# Design review: a helical minibinder against an Rrf2 family regulator

The target was an Rrf2 family transcriptional regulator from Propionibacteriales; the sequence used may represent a single domain of it.

Target sequence: MQITRATDAALRVLMVLAAGPERQVTVRELAEELSVPRQHLAKVVQSLARHDWVATTRGRAGGLSITEAGRSVTAGAVVRALEGITPVVNCYVPLCPLVAAGCRLQGLLGDAQDAFLRELDSRTIADLAGSPPG

The binder was a 67-residue minibinder with two helices joined by a loop.

Starting binder sequence: SSSEELRRYAERQLRSLFDRFFALAFSLASFWLRRGLMSPEEFSSYMRRTAERFERIEERALERFFS

The two are predicted to dock like this:
């Protein structure tokens, strides 16, 4: 798994919306606040809406707010959903120089990824937006 | 040797993973700092402790892979 700018932006959108619970916010306003290009952010919002973590009011670029599911999802779950189950390393493109060890390496890197996710966050978006971990 | 080559490759992949998760941790801590939920001293301490925890993850993964 490679944590992308899109995943980082998605978490920041959710936290900003969770921290400001009652206003609808446009993609333009969020793009300015987060310093993310509007078209990139629009794609991020589409992904969040597909997961029911944000609600939109007028197409994919209209006003948006966080849903209860978005408040209750953990940061680790968001990362997994947006990065998918894609292997941390692709042993075939580019070809891993040690192909025979590739499956073992993918397993250990998957375990390390899970450990990193646990160290970063076991709390919901709402909890993270309200306070840092201890 | 091919064993040394494998170790260097695994180390590079783990460090790349470390860097991406550390950048995410930095982004979250920056959110808390900007909102006044974390002092600059708390921010520095959190980032240092996070780096130490992530380094232990790297070390344990390499030990398991090569043990």
């Amino acid at each position: 798994m490679q944590i992308t700018r899109a995943t980082d932006a998605a978490l920041r959108v959710l936290m900003v919306l969770a921290a400001g619970p009652e206003r609808q916010v446009t993609v333009r306003e969020l793009a300015e606040e987060l310093s993310v290009p509007r078209q990139h952010l629009a794609k991020v919002v589409q992904s969040l809406a597909r997961h029911d973590w944000v609600a939109t009011t007028r197409g994919r670029a209209g006003g948006l707010s966080i849903t209860e599911a978005g408040r209750s999802v953990t940061a680790g779950a968001v990362v997994r959903a947006l990065e998918g189950i894609t292997p941390v390393v692709n042993c075939y493109v580019p070809l891993c120089p040690l192909v025979a060890a590739g499956c073992r390496l993918q397993g250990l890197l998957g375990d390390a990824q899970d450990a990193f996710l646990r160290e970063l966050d076991s709390r919901t978006i709402a909890d993270l937006a309200g306070s840092p971990p201890g | 040797s091919s064993s040394e080559e494998l170790r260097r490759y695994a180390e590079r992949q783990l460090r790349s993973l470390f860097d991406r998760f550390f950048a995410l941790a930095f982004s979250l801590a920056s959110f808390w700092l900007r909102r006044g939920l974390m002092s600059p001293e708390e921010f520095s301490s959190y980032m240092r402790r996070t780096a130490e925890r992530f380094e232990r993850i790297e070390e344990r993964a390499l030990e398991r892979f090569f043990s």

The site on the target was mostly helical. Its N-terminal region presented Ile3, Leu11, Met15 and Val16 alongside the charged Asp8 and Arg12. A helical stretch from Arg104 to Leu120 supplied further nonpolar surface, and the site continued to Leu128, Ala129 and the proline-rich tail.

All structures and binding outcomes here were computed, and would need experiments to confirm them. Each trial was made on the incumbent, the best design up to that point, and compared with it.

## 1. Leu17 to Phe

With Leu17 changed to Phe in the binder's first helix, predicted affinity was lowered relative to the starting design. Leucine had rested against target Ala112, Gln113 and Phe116. The ring reached target Leu109 but gave up Phe116, and binder Phe18 also lost touch with that residue. A rigid aromatic group probably fitted this space poorly and disturbed its neighbours. The starting design remained the incumbent.

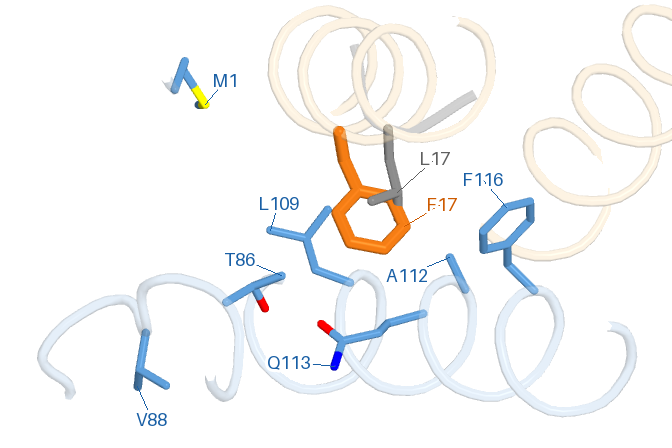
Leu17 to Phe, with the old side chain in gray, the new one in orange and target residues, including Leu109, Ala112, Gln113 and Phe116, in blue. Only one of the repeated predictions is pictured each time, with dashes for its possible hydrogen bonds; the text counts only contacts that most of the models share.

## 2. Leu24 to His and Phe65 to Leu

In the presence of Leu24 to His and Phe65 to Leu, modelled binding appeared diminished. In the first helix, Leu24 had touched target Leu11; histidine instead met Thr4, Thr7, Val79 and Leu120 and hydrogen-bonded to Asp8 and Glu83. Near the end of the second helix, Leu65 kept target Leu105, Leu108 and a backbone hydrogen bond to Arg104, but no longer packed against that arginine. The new hydrogen bonds may not have repaid the cost of burying a polar ring, although neither substitution was isolated. Both were dropped.

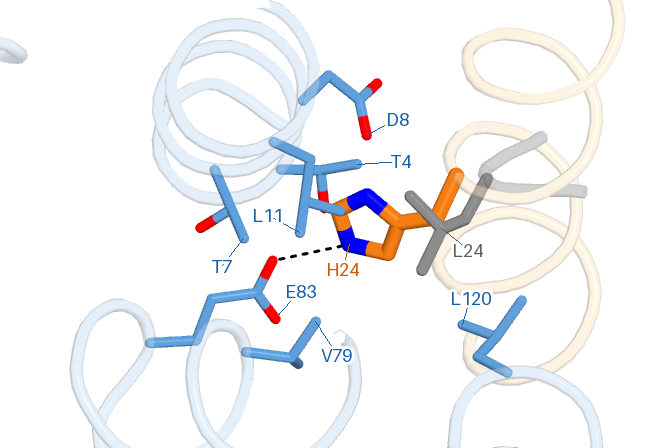
Leu24 to His among target Thr4, Thr7, Asp8, Leu11, Val79, Glu83 and Leu120.

## 3. Phe65 to Glu

Carrying Phe65 to Glu, the binder was predicted to attach about as firmly as before. Phenylalanine had lain against target Arg104, Leu105 and Leu108. Glutamate retained Leu108 and formed a salt bridge with Arg104, so charge pairing plausibly made up for the lost nonpolar contact. The incumbent stood.

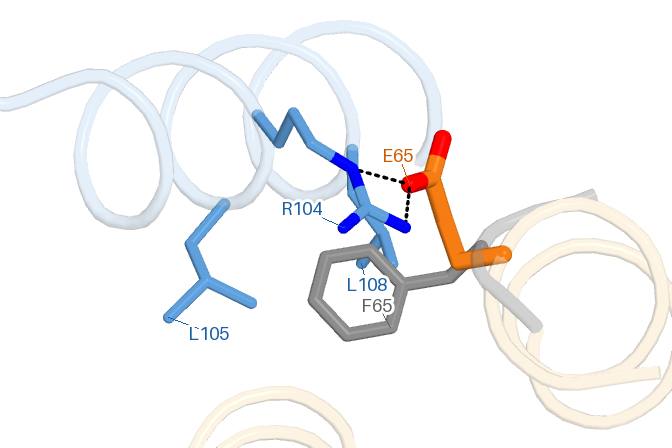
Phe65 to Glu beside target Arg104, Leu105 and Leu108.

## 4. Phe31 to Leu and Phe65 to Gln

Pairing Phe31 to Leu with Phe65 to Gln lowered the computed affinity. From the first helix, Phe31 had covered target Met15, Val16 and Ala129, whereas the smaller leucine reached Arg12 and Val16. Binder Gln65 held only target Leu108, without the salt bridge glutamate had made. Thinner packing at either position could have caused the decline, and neither substitution was kept.

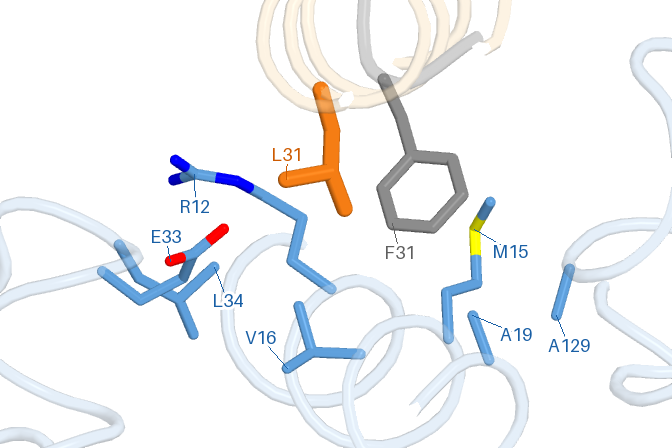
Phe31 to Leu near target Arg12, Met15, Val16 and Ala129.

## 5. Trp32 to Gln

With Trp32 changed to Gln, predicted binding appeared enhanced. Late in the first helix, tryptophan had leaned on target Leu128, Ser131, Pro132 and Pro133 and hydrogen-bonded to the Leu128 backbone. Glutamine shed that packing but preserved the hydrogen bond.

Nearby, binder Leu24 gained target Ile3, binder Leu28 moved from target Met15 to Leu11, and binder Leu37 replaced Phe31 against target Ala129. A smaller hydrogen-bond donor may have let the helix settle more comfortably. This design became the incumbent.

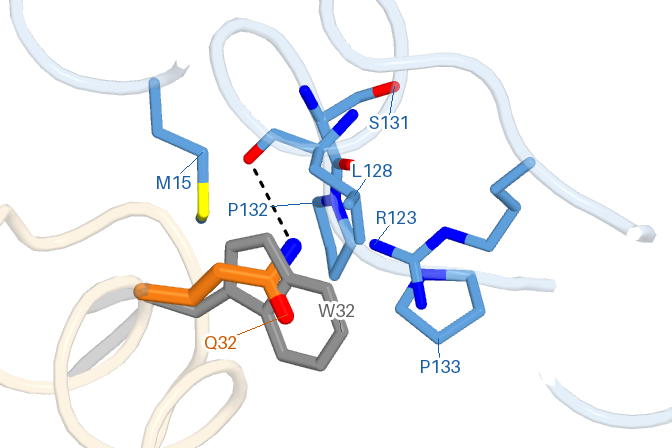
Trp32 to Gln with target Met15, Leu128, Ser131, Pro132 and Pro133.

## 6. Leu24 to Ser and Arg35 to Lys

Bearing Leu24 to Ser and Arg35 to Lys, the binder was expected to attach less firmly. Serine stayed beside target Ile3 but lost leucine's contact with Leu11. At the end of the first helix, lysine preserved arginine's salt bridge to target Glu33. Lost hydrophobic bulk at position 24 was the likelier cause, consistent with trial 2, but both trials involved a second substitution. The pair was rejected.

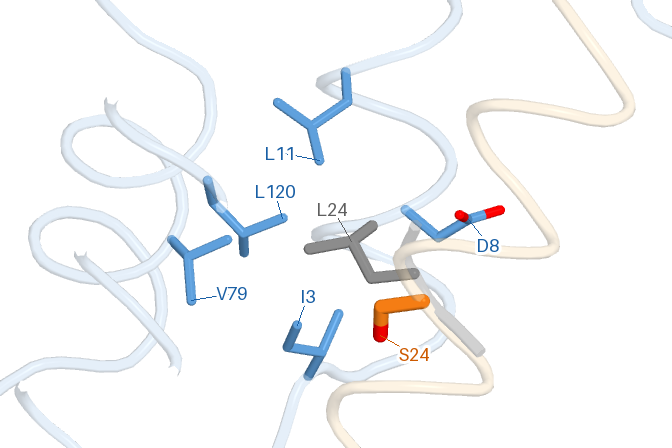
Leu24 to Ser near target Ile3, Asp8 and Leu11.

## 7. Glu5 to Ile

Changing Glu5 to Ile left predicted affinity about level with the incumbent. Neither side chain, near the start of the first helix, made a lasting contact with the target, so the added hydrophobic surface apparently had no partner. A salt bridge from binder Arg53 to target Glu119 disappeared without evident cost. Glu5 was retained.

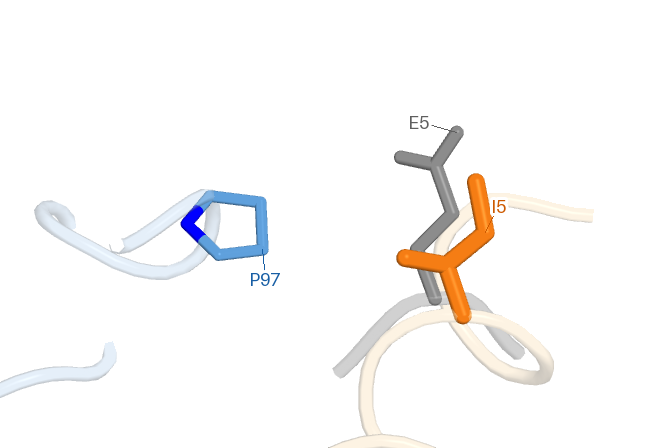
Glu5 to Ile, shown with target Pro97.

## 8. Leu17 to Met

In the presence of Leu17 to Met, computed binding appeared essentially unaffected. Methionine maintained leucine's contacts with target Ala112, Gln113 and Phe116 and added Val88 and Leu109. Its flexible chain presumably adapted where phenylalanine could not, but the wider reach brought no clear benefit. The incumbent kept Leu17.

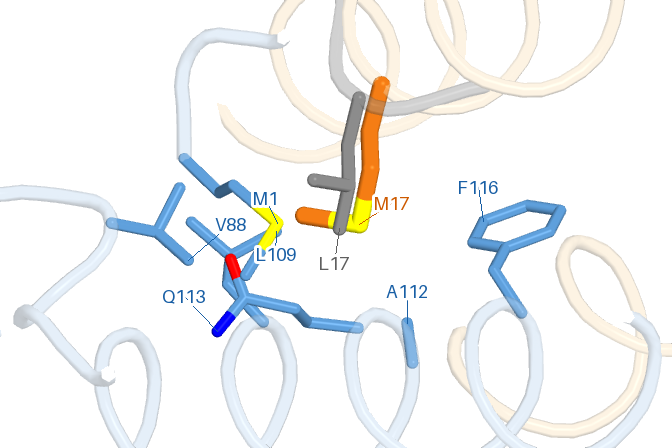
Leu17 to Met among target Val88, Leu109, Ala112, Gln113 and Phe116.

## 9. Phe54 to Leu

With Phe54 changed to Leu in its second helix, the binder was predicted to hold the target less firmly. The ring had spanned target Phe116 and Glu119; leucine reached only Phe116. Binder Phe18 also parted from target Phe116, although binder Leu28 regained target Met15. This suggested that Phe54 supported an aromatic cluster across the interface. The substitution was discarded.

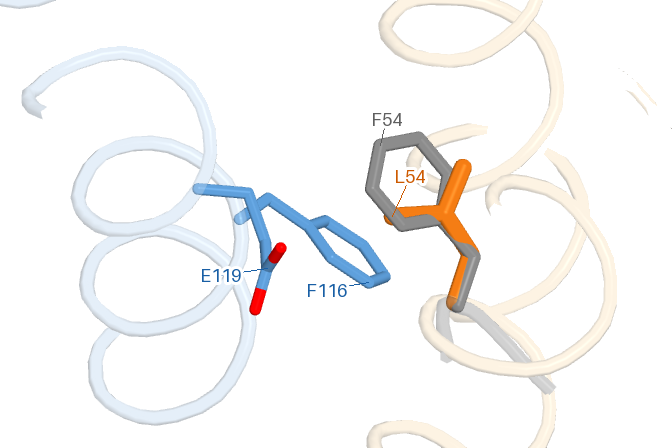
Phe54 to Leu opposite target Phe116 and Glu119.

## 10. Phe54 to Ile

Phe54 to Ile lowered the modelled affinity sharply. Isoleucine lost both target Phe116 and Glu119 and found no stable replacement. Binder Leu17 and Phe18 came away from target Phe116, as did binder Phe21 from target Ile3. Gains elsewhere, including a hydrogen bond from binder Tyr46 to target Arg123, did not compensate. Branching close to the backbone probably left isoleucine less able than leucine to fill the ring's space. Phe54 stayed.

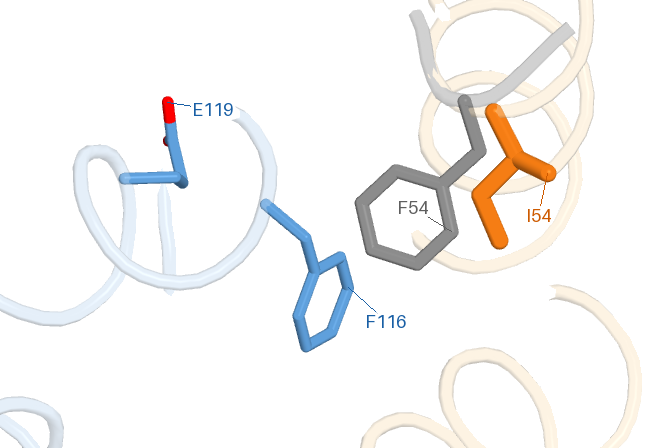
Phe54 to Ile, shown with target Phe116 and Glu119.

## 11. Glu5 to Val

With Glu5 changed to Val, predicted binding appeared much the same. Like glutamate and isoleucine, valine had no persistent target partner, again suggesting a position outside the interface. The salt bridge between binder Arg64 and target Asp111 was lost with no apparent penalty. The incumbent was unchanged.

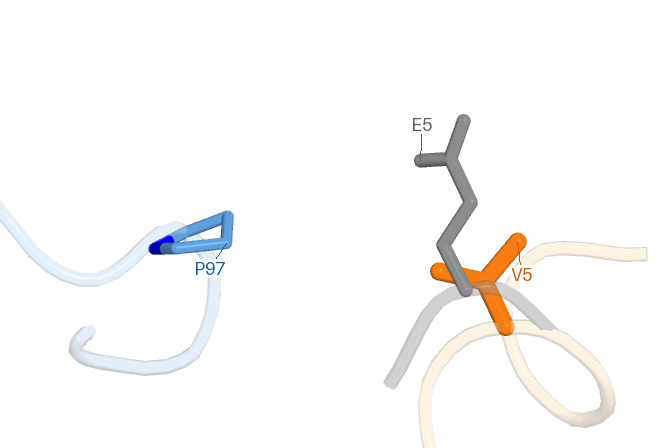
Glu5 to Val, shown with target Pro97.

## 12. Leu17 to Phe

Carrying Leu17 to Phe, now alongside Gln32, the binder was expected to attach far less firmly. The ring kept target Gln113 and gained Leu109, but lost Ala112 as well as Phe116. Binder Phe21 separated from target Ile3, and binder Phe54 from target Glu119. As in trial 1, the ring seemed to disrupt packing beyond its own position, and it was rejected.

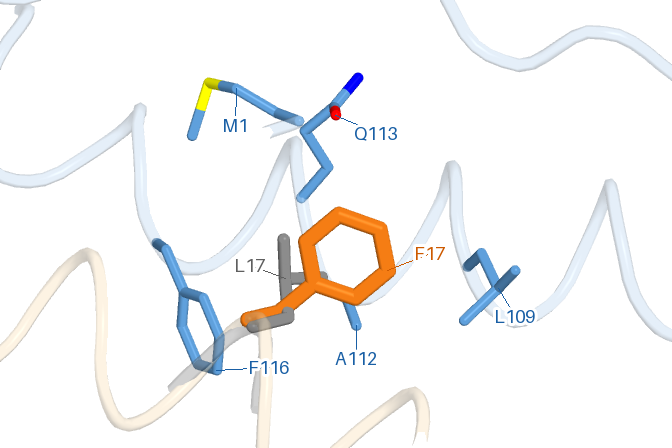
Leu17 to Phe near target Leu109, Ala112, Gln113 and Phe116.

## 13. Leu37 to Met and Arg64 to Pro

Together, Leu37 to Met and Arg64 to Pro neither raised nor lowered computed affinity appreciably. In the binder's loop, methionine touched target Ala129 just as leucine had. Proline exchanged arginine's salt bridge to target Asp111 for contact with Leu108, which binder Leu14 and Ala61 no longer reached. Proline usually disrupts helices, but may have been tolerated so near the chain's end. Neither substitution was carried forward.

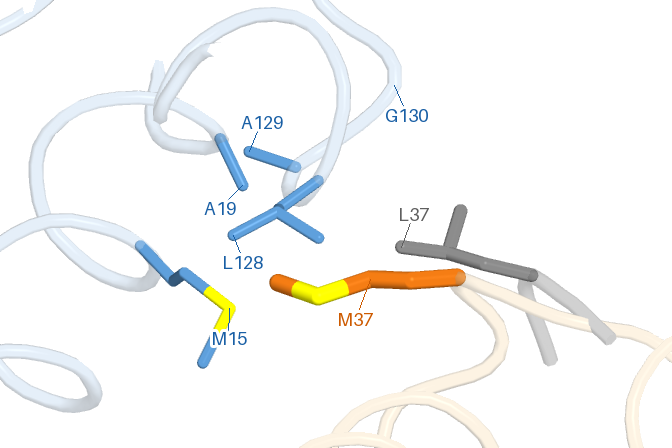
Leu37 to Met near target Leu128, Ala129 and Gly130.

## 14. Phe65 to Tyr

In the presence of Phe65 to Tyr, modelled binding appeared enhanced. Tyrosine remained against target Arg104 and Leu108 but lost Leu105. Elsewhere, binder Gln13 met target Val89, binder Glu42 met target Pro132, and binder Arg49 hydrogen-bonded to the backbone of target Gly134. A ring with a polar tip may suit this partly charged patch, though the local contacts did not explain the gain. Tyr65 joined Gln32 in the incumbent.

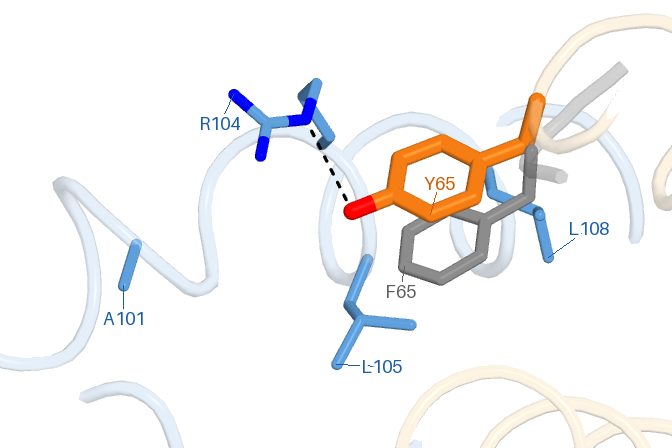
Phe65 to Tyr beside target Ala101, Arg104, Leu105 and Leu108.

## 15. Leu37 to Val and Tyr46 to Glu

Bearing Leu37 to Val and Tyr46 to Glu, the binder was predicted to attach more firmly. Valine preserved the loop's contact with target Ala129. In the second helix, Tyr46 had rested on target Pro133, whereas glutamate only grazed Arg123.

Binder Gln32, Met38 and Glu42 lost contacts with the target's tail, while binder Ser27 gained a hydrogen bond to target Arg12 and binder Arg35 reached target Val16. Trading the tail for the N-terminal region may have helped, but neither substitution could be credited alone. Both entered the incumbent.

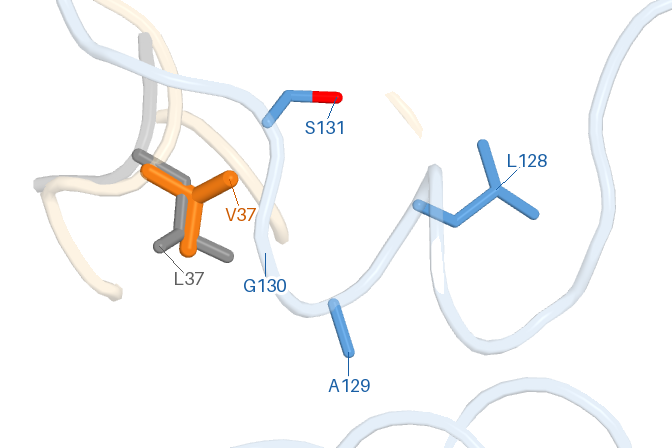
Leu37 to Val near target Leu128, Ala129, Gly130 and Ser131.

## 16. Phe54 to Lys

Relative to the new incumbent, Phe54 to Lys greatly lowered predicted affinity. Lysine still touched target Phe116 but lost Glu119, forming no salt bridge despite their opposite charges. Binder Phe21 also lost target Gln113. A charged, flexible chain was probably a poor replacement for a flat ring in this nonpolar cluster. The substitution was dropped.

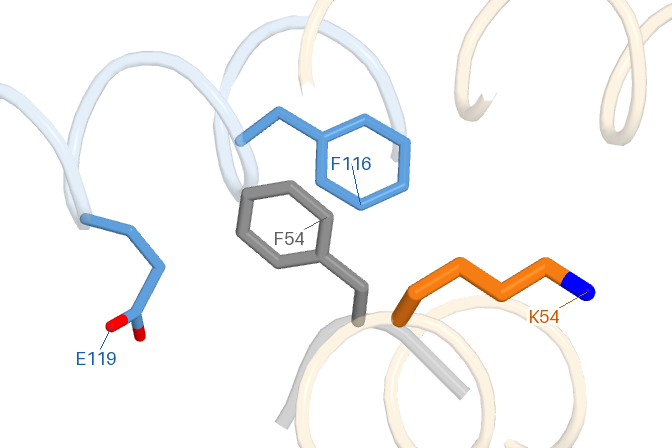
Phe54 to Lys opposite target Phe116 and Glu119.

## 17. Phe54 to Ile

With Phe54 to Ile applied to this later incumbent, computed binding appeared severely diminished. Isoleucine again held neither target Phe116 nor Glu119, and binder Leu17 and Phe18 again lost target Phe116, with Phe18 shifting to target Ala112. Binder Arg20 also lost its hydrogen bond to the backbone of target Met1. The recurrence supported the inference that the ring organized the packing around it. The incumbent stood.

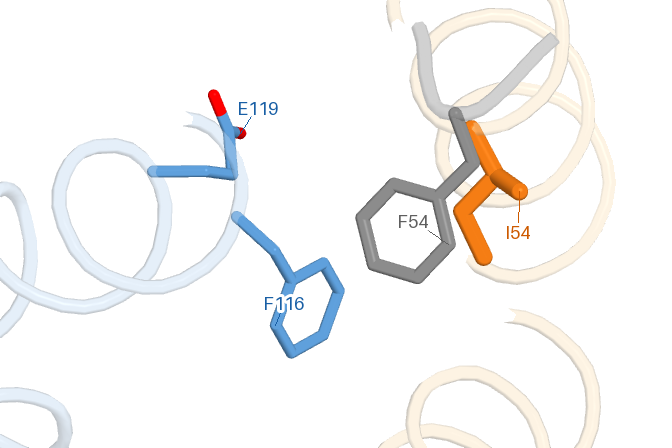
Phe54 to Ile with target Phe116 and Glu119.

## The resulting design

The best design overall came from trial 15 and carried Trp32 to Gln, Leu37 to Val, Tyr46 to Glu and Phe65 to Tyr. Its predicted binding was far better than that of the starting design, and its interface was modelled with confidence.

Final binder sequence: SSSEELRRYAERQLRSLFDRFFALAFSLASFQLRRGVMSPEEFSSEMRRTAERFERIEERALERYFS

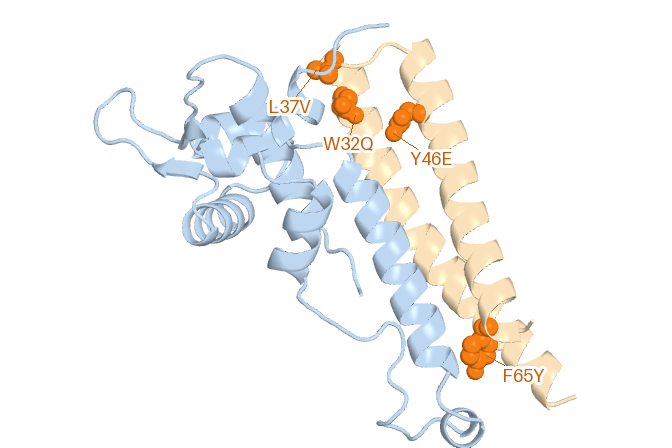
The final complex, with the target in pale blue, the binder in pale orange and the side chains that differ from the start as orange spheres.

## What this target wants from a binder

The predictions favored a closely fitted nonpolar core around target Phe116, made from binder Leu17, Phe18, Phe21, Phe54 and Ile57. Only positions 17 and 54 of this core were varied: 54 did best with phenylalanine, and 17 accepted leucine or methionine. Against the target's N-terminal region, the results supported keeping binder Leu24 and Phe31, though only through paired substitutions.

Around that core, the predictions favored glutamine at binder position 32, hydrogen-bonded to the backbone of target Leu128, and tyrosine at 65, against target Arg104 and Leu108. Binder Val37 and Glu46 were favored as a pair. Packing on the target's proline-rich tail appeared dispensable, and hydrophobic residues at binder position 5 offered no clear gain.

The modelled outcomes argued most strongly against phenylalanine at position 17 and aliphatic or lysine replacements at 54, and more tentatively against polar side chains at 24.